Tuning a minibinder against a PTS transporter IIB subunit

The target is subunit IIB of a PTS mannose/fructose/sorbose transporter from Lactobacillales.

Target sequence: MIQLVRIDDRLLHGQVAYSWKAELGYEAIVIVSNSAAEDNIRKAAIKMAKPDGVKLAIRNEEEAVALLKNSKLEALNVFVVVDSIQTADYVLRALDQKVKLNIGGIQKADNKEPLASFAYVTNDDKQMLRDLEADGFDIEFKLVPSDKPKKLTELDK

Starting binder sequence: MSERYRGLTVEELYEEAVRLLRRAGYSEREAREIPKLYVSPDDPEEEAKRALRRLIEKAEREQ

In silico complex, binder last:
């Protein structure tokens, strides 16, 4: 069962891998990134970041959805990590069941404003998150598992 | 975690990770880029050290 979909534009790094392993008990990680799927150095770094004994897949959006619908994953606790709100929207809407979205890390960039200290977004990004909530998806803003989760309505002024 | 890496700086742990990745068969470019993606300069110092020690342990196992 898919336990969580997390946005983190650093994808998988040491802090995320181990803290979220303890929280979710995940047995498999599916990394969804069109760019990382083509980047051998980044794939090697993700492989080094994953906890021992955890299955790992790094896929583009279309291949990731096909994999996530595969019945062989149904018996595993699955953690999904995506690198953008756009990729999260694609994945969440393609799945047969609604899965919670965690906003974990979106770095500062031009045209982005802080929605949280760890999440910088455009107005289009905010609208996409509002549309997801309106369509019944549960969205939380939470950097680490020990944090109290926040909702978009608490952060969007 | 290995006691021999206790007390090393982030920079010293980074260079040790590079050395071990080179011995594991990664090119110089690969060995220098992998740790930068594994940890961030924005990570708290002790978390960066802990992450680098884990990377070193994984690289040693690939010897």
């Amino acid at each position: 069962m898919i336990q969580l979909v997390r946005i983190d534009d650093r994808l998988l790094h040491g802090q995320v891998a181990y803290s979220w392993k303890a929280e979710l008990g995940y047995e498999a990680i599916v990394i969804v990134s069109n760019s990382a799927a083509e980047d051998n150095i980044r794939k090697a770094a993700i492989k080094m970041a994953k906890p021992d004994g955890v299955k790992l897949a790094i896929r583009n959006e279309e291949e990731a959805v096909a994999l996530l619908k595969n019945s062989k994953l149904e018996a595993l606790n699955v953690f999904v990590v995506v690198d953008s709100i756009q990729t999260a929207d694609y994945v969440l809407r393609a799945l047969d069941q609604k899965v919670k979205l965690n906003i974990g890390g979106i770095q500062k960039a031009d045209n982005k404003e802080p929605l949280a200290s760890f999440a910088y977004v455009t107005n289009d990004d905010k609208q996409m998150l509002r549309d997801l909530e309106a369509d019944g998806f549960d969205i939380e803003f939470k950097l680490v598992p020990s944090d109290k989760p926040k909702k978009l309505t608490e952060l969007d002024k | 975690m290995s006691e021999r890496y206790r007390g090393l700086t982030v920079e010293e742990l980074y260079e040790e990770a590079v050395r071990l990745l080179r011995r594991a068969g990664y090119s110089e470019r690969e060995a220098r880029e992998i740790p930068k993606l594994y940890v961030s300069p924005d990570d708290p110092e002790e978390e960066a050290k802990r992450a680098l020690r884990r990377l070193i342990e994984k690289a040693e196992r690939e010897q």

Every structure and every change in binding described here is a prediction, not a measurement.

The first mutant is R54A, in helix 3 of the binder. The starting design has no reliable placement on the target, so the arginine's partners are unknown. R54A is predicted to impair binding. The mutant cannot be placed reliably either, leaving no contacts to explain the result, and the starting design remains the parent sequence.

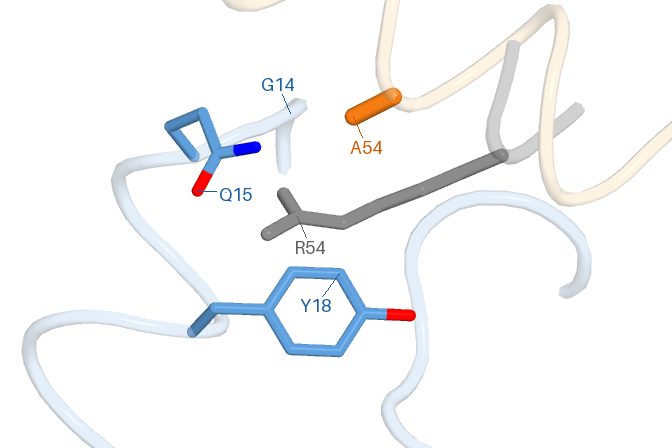
R54A near target G14, Q15 and Y18, with the old side chain in gray, the new one in orange and target residues in blue. The close-ups each come from a single predicted structure, whose polar contacts are dashed; the text goes by what most predictions agree on, which may be fewer bonds.

I34F puts an aromatic ring in helix 2, replacing an isoleucine whose contacts are likewise unknown. The change is predicted to disfavor binding to the target. Placement is still uncertain, so poor accommodation of the ring is only a guess. I34 stays.

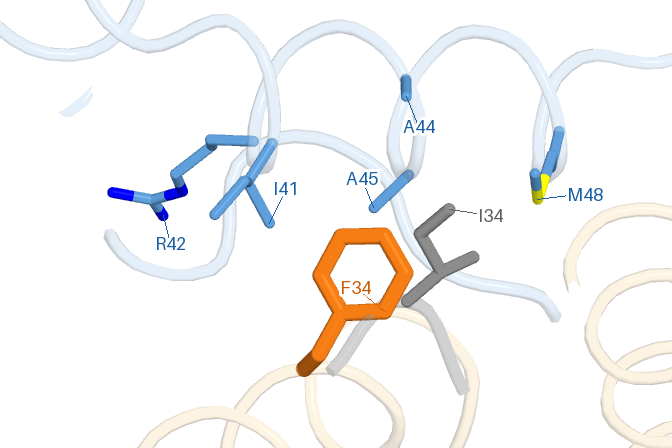
I34F near target I41, R42, A44, A45 and M48.

Y38V exchanges a helix 2 tyrosine, also without assignable partners, for a small branched residue. Its computed effect on the target interaction is a probable improvement. The binder now adopts a well-defined position, with V38 against target A45 and its backbone hydrogen bonded to the backbone of target G14. The smaller side chain may let the two main chains approach. This mutant becomes the parent sequence.

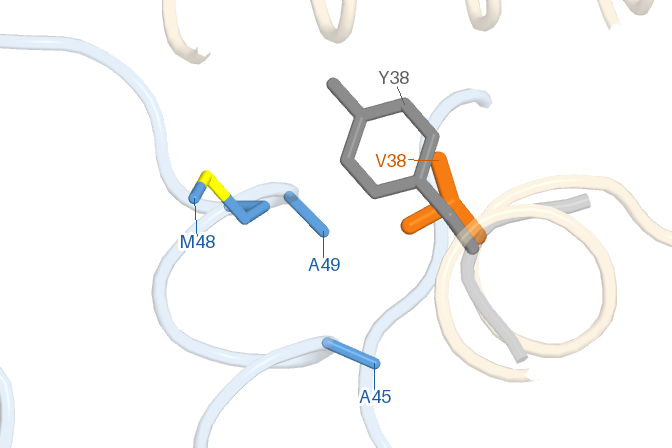
Y38V with target A45, M48 and A49.

L55M alters a helix 3 leucine that rests on target M48. The variant is predicted to engage the target about as strongly as the parent sequence does. Methionine keeps that contact, suggesting that either nonpolar side chain serves. Binder Y26 shifts from target M48 to A44, and binder V39 loses its backbone hydrogen bond to target R10. Leucine is retained.

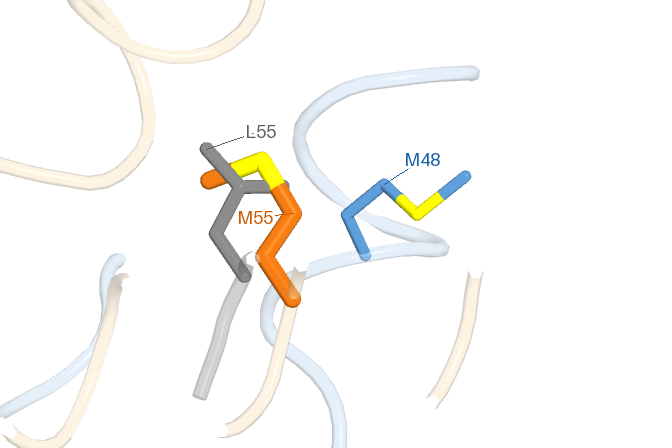
L55M with target M48.

L37A shortens a helix 2 residue that lies against target I41, R42 and A45. This is expected to impair binding. Alanine only grazes target R10, H13 and A45, and binder Y26 loses target M48. A methyl group seems too short to cover the surface that leucine does, and the change is dropped.

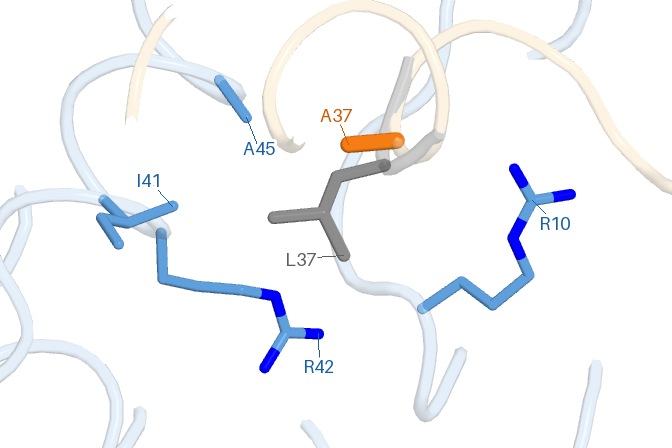
L37A with target R10, I41, R42 and A45.

R29V and L37I come together in helix 2, where R29 brushes target I41 and L37 meets target I41, R42 and A45. The pair has a neutral predicted influence on binding. V29 is just as peripheral and I37 keeps leucine's partners, although the V39 backbone bond to target R10 disappears. Taken with L37A, this suggests that nonpolar bulk matters more at binder position 37 than exact branching. Neither change is kept.

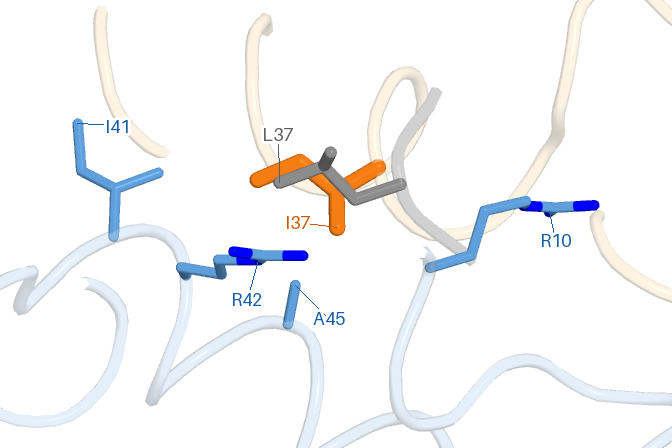
L37I with target R10, I41, R42 and A45.

D43F replaces a loop aspartate that makes only glancing contact with target Q15. The computed verdict on binding is a probable improvement. Phenylalanine spreads across target H13, Q15, V16, L143 and V144, plausibly burying surface that a short, charged side chain cannot. Binder V38 gains target A49, binder A51 gains target G14, and the backbone of binder S40 hydrogen bonds to target Q15. The Y26 contact with target M48 and the V39 bond to target R10 are lost. D43F joins the parent sequence.

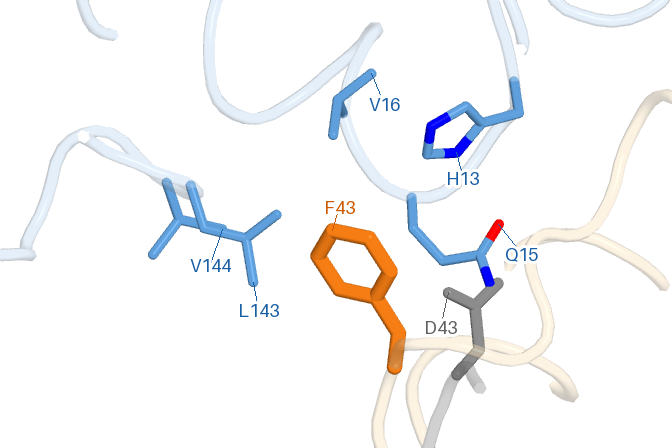
D43F with target H13, Q15, V16, L143 and V144.

The next mutant combines I34A in helix 2 with E62D in helix 3. I34 sits against target A44 and A45, and E62 against target M48. This variant is expected to engage the target less strongly than the parent sequence does. A34 keeps its partners and adds target M48, as do binder L21 and Y26, but D62 has no lasting contact. Binder V38 also loses target A49, and binder S40 loses target H13 and Q15. Shortening these side chains may shift the binder's seating, though neither change can be blamed alone. Both are discarded.

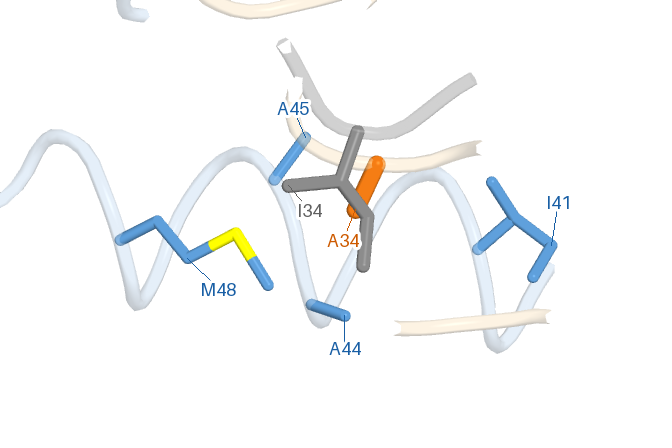
I34A with target I41, A44, A45 and M48.

A48I enlarges a helix 3 alanine that just reaches target Q15. It is predicted to improve binding. The contacts do not show why: isoleucine touches Q15 just as lightly, and binder K58 loses a hydrogen bond to the backbone of target K47. Better packing within the binder is one possibility. A48I is carried forward.

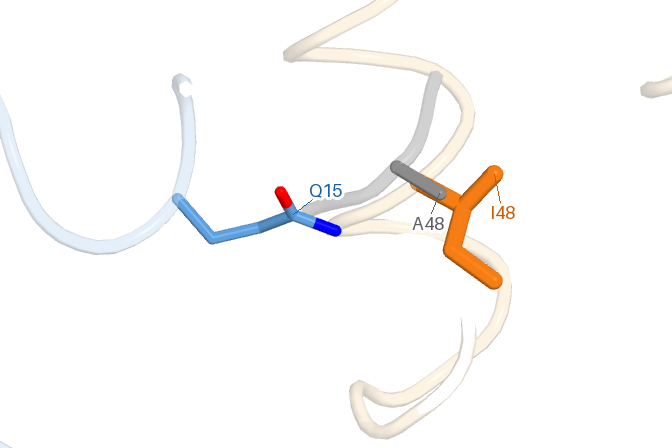
A48I with target Q15.

L55Q and R61I both fall in helix 3, where L55 leans on target M48 and R61 forms a salt bridge with target D52. Together they are predicted to disfavor binding strongly. Q55 hardly reaches M48 and I61 makes no persistent contact, while binder S40 gains a hydrogen bond to target R10. Glutamine is a poorer partner for methionine than leucine is, and isoleucine cannot pair with an acid, so either change or both could be responsible. The parent sequence stands.

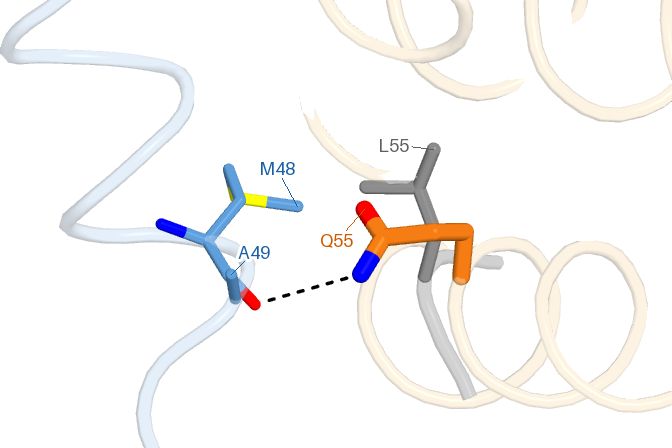
L55Q with target M48 and A49.

I34D introduces a negative charge where the helix 2 isoleucine contacts target A45. The modelled result is a large impairment, and the binder no longer has a dependable position on the target. Burying a carboxylate against a nonpolar surface is likely costly. Since the phenylalanine and alanine mutants also fared worse, the latter alongside E62D, this site appears to prefer a medium-sized aliphatic residue. I34 is retained.

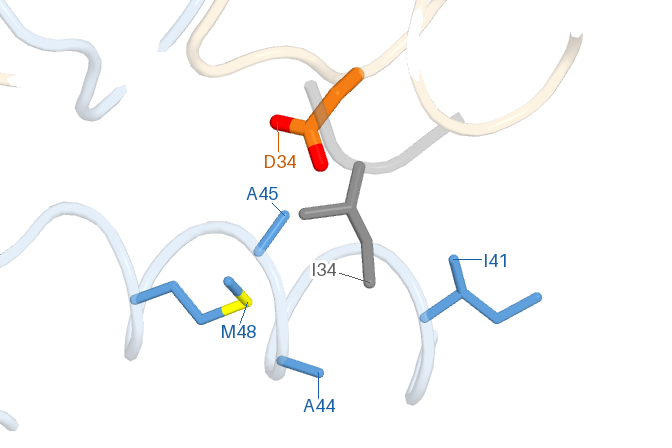
I34D with target I41, A44, A45 and M48.

R29P in helix 2 is paired with A51V in helix 3. R29 skims target I41, while A51 lies against target G14 and Q15. The variant is predicted to engage the target more strongly than the parent sequence does. P29 has no stable contact, and V51 keeps alanine's partners, perhaps filling the space more snugly. Binder L21 gains target M48, while binder P41 and D42 lose target R10, including a salt bridge, and binder F43 loses target V16. The credit cannot be divided from this mutant, and both changes enter the parent sequence.

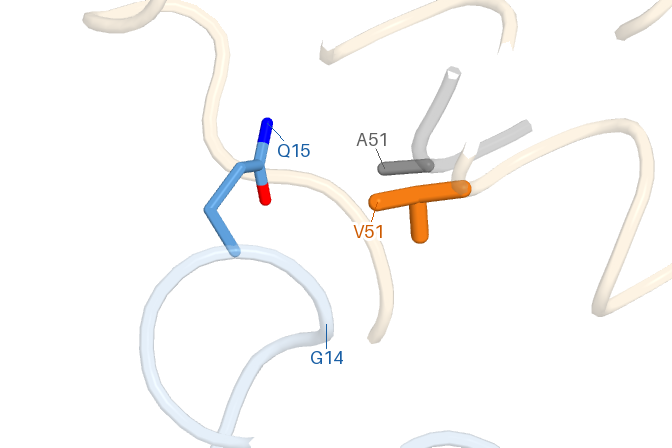
A51V with target G14 and Q15.

L20Q makes a helix 1 residue polar at a site with no sustained target contact. It makes no real difference to predicted binding. Glutamine also stays clear of the target, which may explain the tolerance. Binder F43 picks up target L143, binder K58 regains the backbone of target K47, and binder L21 loses target M48. The change is not adopted here.

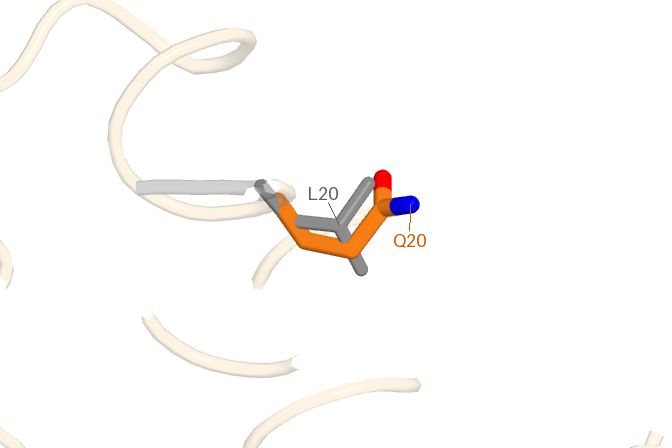
L20Q, with no target residue close enough to be drawn.

K58A truncates a helix 3 lysine that lies along target M48, hydrogen bonds to the backbone of target K50 and forms a salt bridge with target D52. The change is predicted to disfavor binding sharply. The mutant cannot be placed with confidence. Lysine apparently does two jobs, packing with its hydrocarbon stem and pairing through its charged tip, and alanine can replace neither. K58 stays.

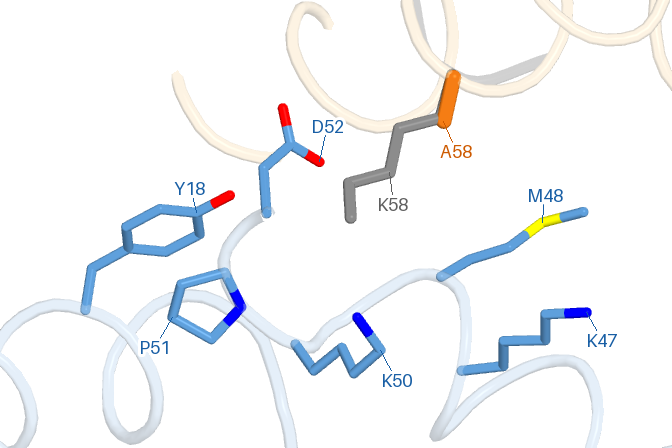
K58A overlaid on the parent's pose, with target Y18, K47, M48, K50, P51 and D52.

P29R restores the helix 2 arginine, while R50A trims one in helix 3. Neither P29 nor R50 holds a contact with the target. The computed effect on binding is a probable wash. R29 again brushes target I41, and A50 remains out of contact. Binder I34 gains target A44 and binder P41 gains target R10, while binder L21 loses target M48 and binder Y26 loses target A44. The result hints that A51V mattered more than R29P earlier, although R50A clouds the comparison. The parent sequence is unchanged.

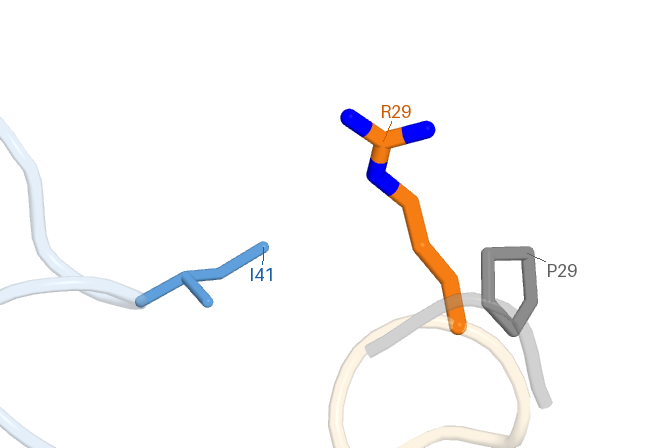
P29R with target I41.

L20Q returns in helix 1, now with P35I in helix 2. Neither original residue has a regular partner on the target. This variant is expected to engage the target more strongly than the parent sequence does. The new residues also stay off the target, so contacts do not explain the gain. Because L20Q alone was neutral in the same parent, P35I is the likely contributor, by itself or in combination. Replacing proline restores a backbone amide hydrogen and may steady the helix. Both changes are kept.

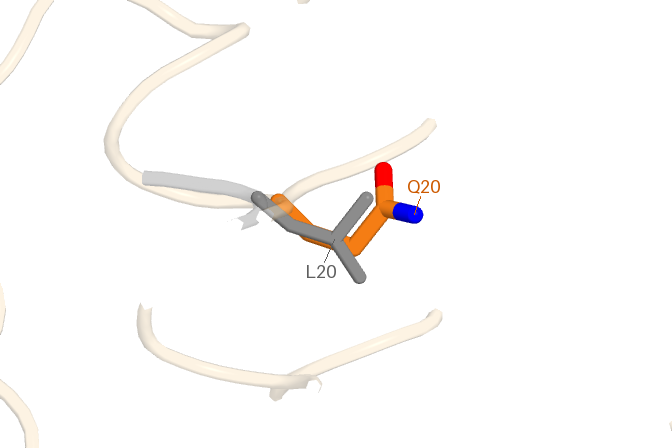
L20Q, shown without target residues because none lies close enough.

E47Q removes the charge from a helix 3 glutamate at the fringe of target Q15. It is predicted to leave binding much as it is. Glutamine makes the same faint contact, suggesting that the charge matters little here, and E47 is retained.

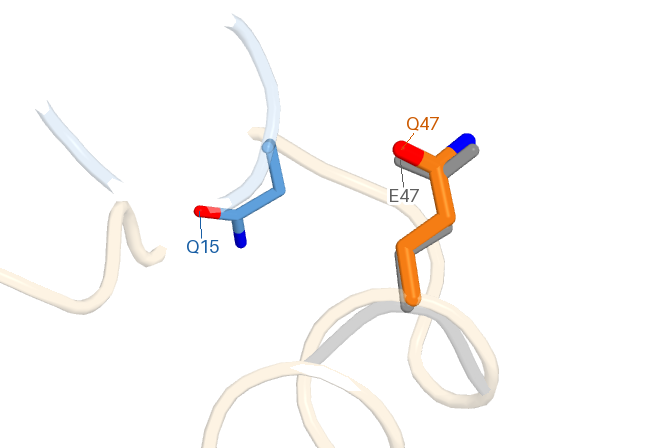
E47Q with target Q15.

The best design overall is the resulting parent sequence, which carries L20Q, R29P, P35I, Y38V, D43F, A48I and A51V. It has a confidently modelled interface and is predicted to bind far better than the starting design.

Final binder sequence: MSERYRGLTVEELYEEAVRQLRRAGYSEPEAREIIKLVVSPDFPEEEIKRVLRRLIEKAEREQ

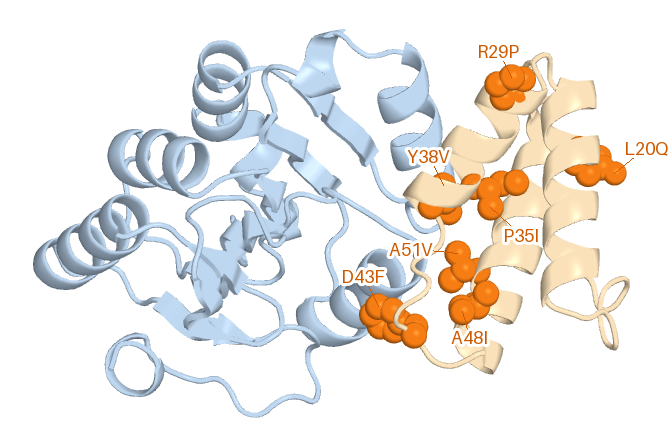
The final complex, with the target in pale blue, the binder in pale orange and side chains that differ from the start as orange spheres.

Against this target, the predictions favor nonpolar cover over the helical surface formed by target I41, A44, A45, M48 and A49. Binder position 34 suits isoleucine, position 37 leucine or probably isoleucine, and position 55 leucine or methionine, with binder L21 and Y26 adding cover around target M48. Near target G14, compact side chains are favored: valine at binder position 38, where the two backbones hydrogen bond, and probably at 51. An aromatic ring at binder position 43 suits the patch of target H13, Q15 and V144. Target D52 is best met by long, positively charged side chains, most clearly binder K58, with R61 alongside. Isoleucine at binder positions 35 and 48 is also favored, possibly for the binder's own structure.

The predictions argue against a charge or a large ring at binder position 34, tyrosine at 38, and alanine at 37, 54 or 58. In the final model, binder R54 rests on target Y18, which may explain its value. Making position 55 polar while removing the charge at 61 is also disfavored, as is shortening 34 and 62 together. Binder positions 20, 29, 47 and 50 appear more forgiving of the changes tried.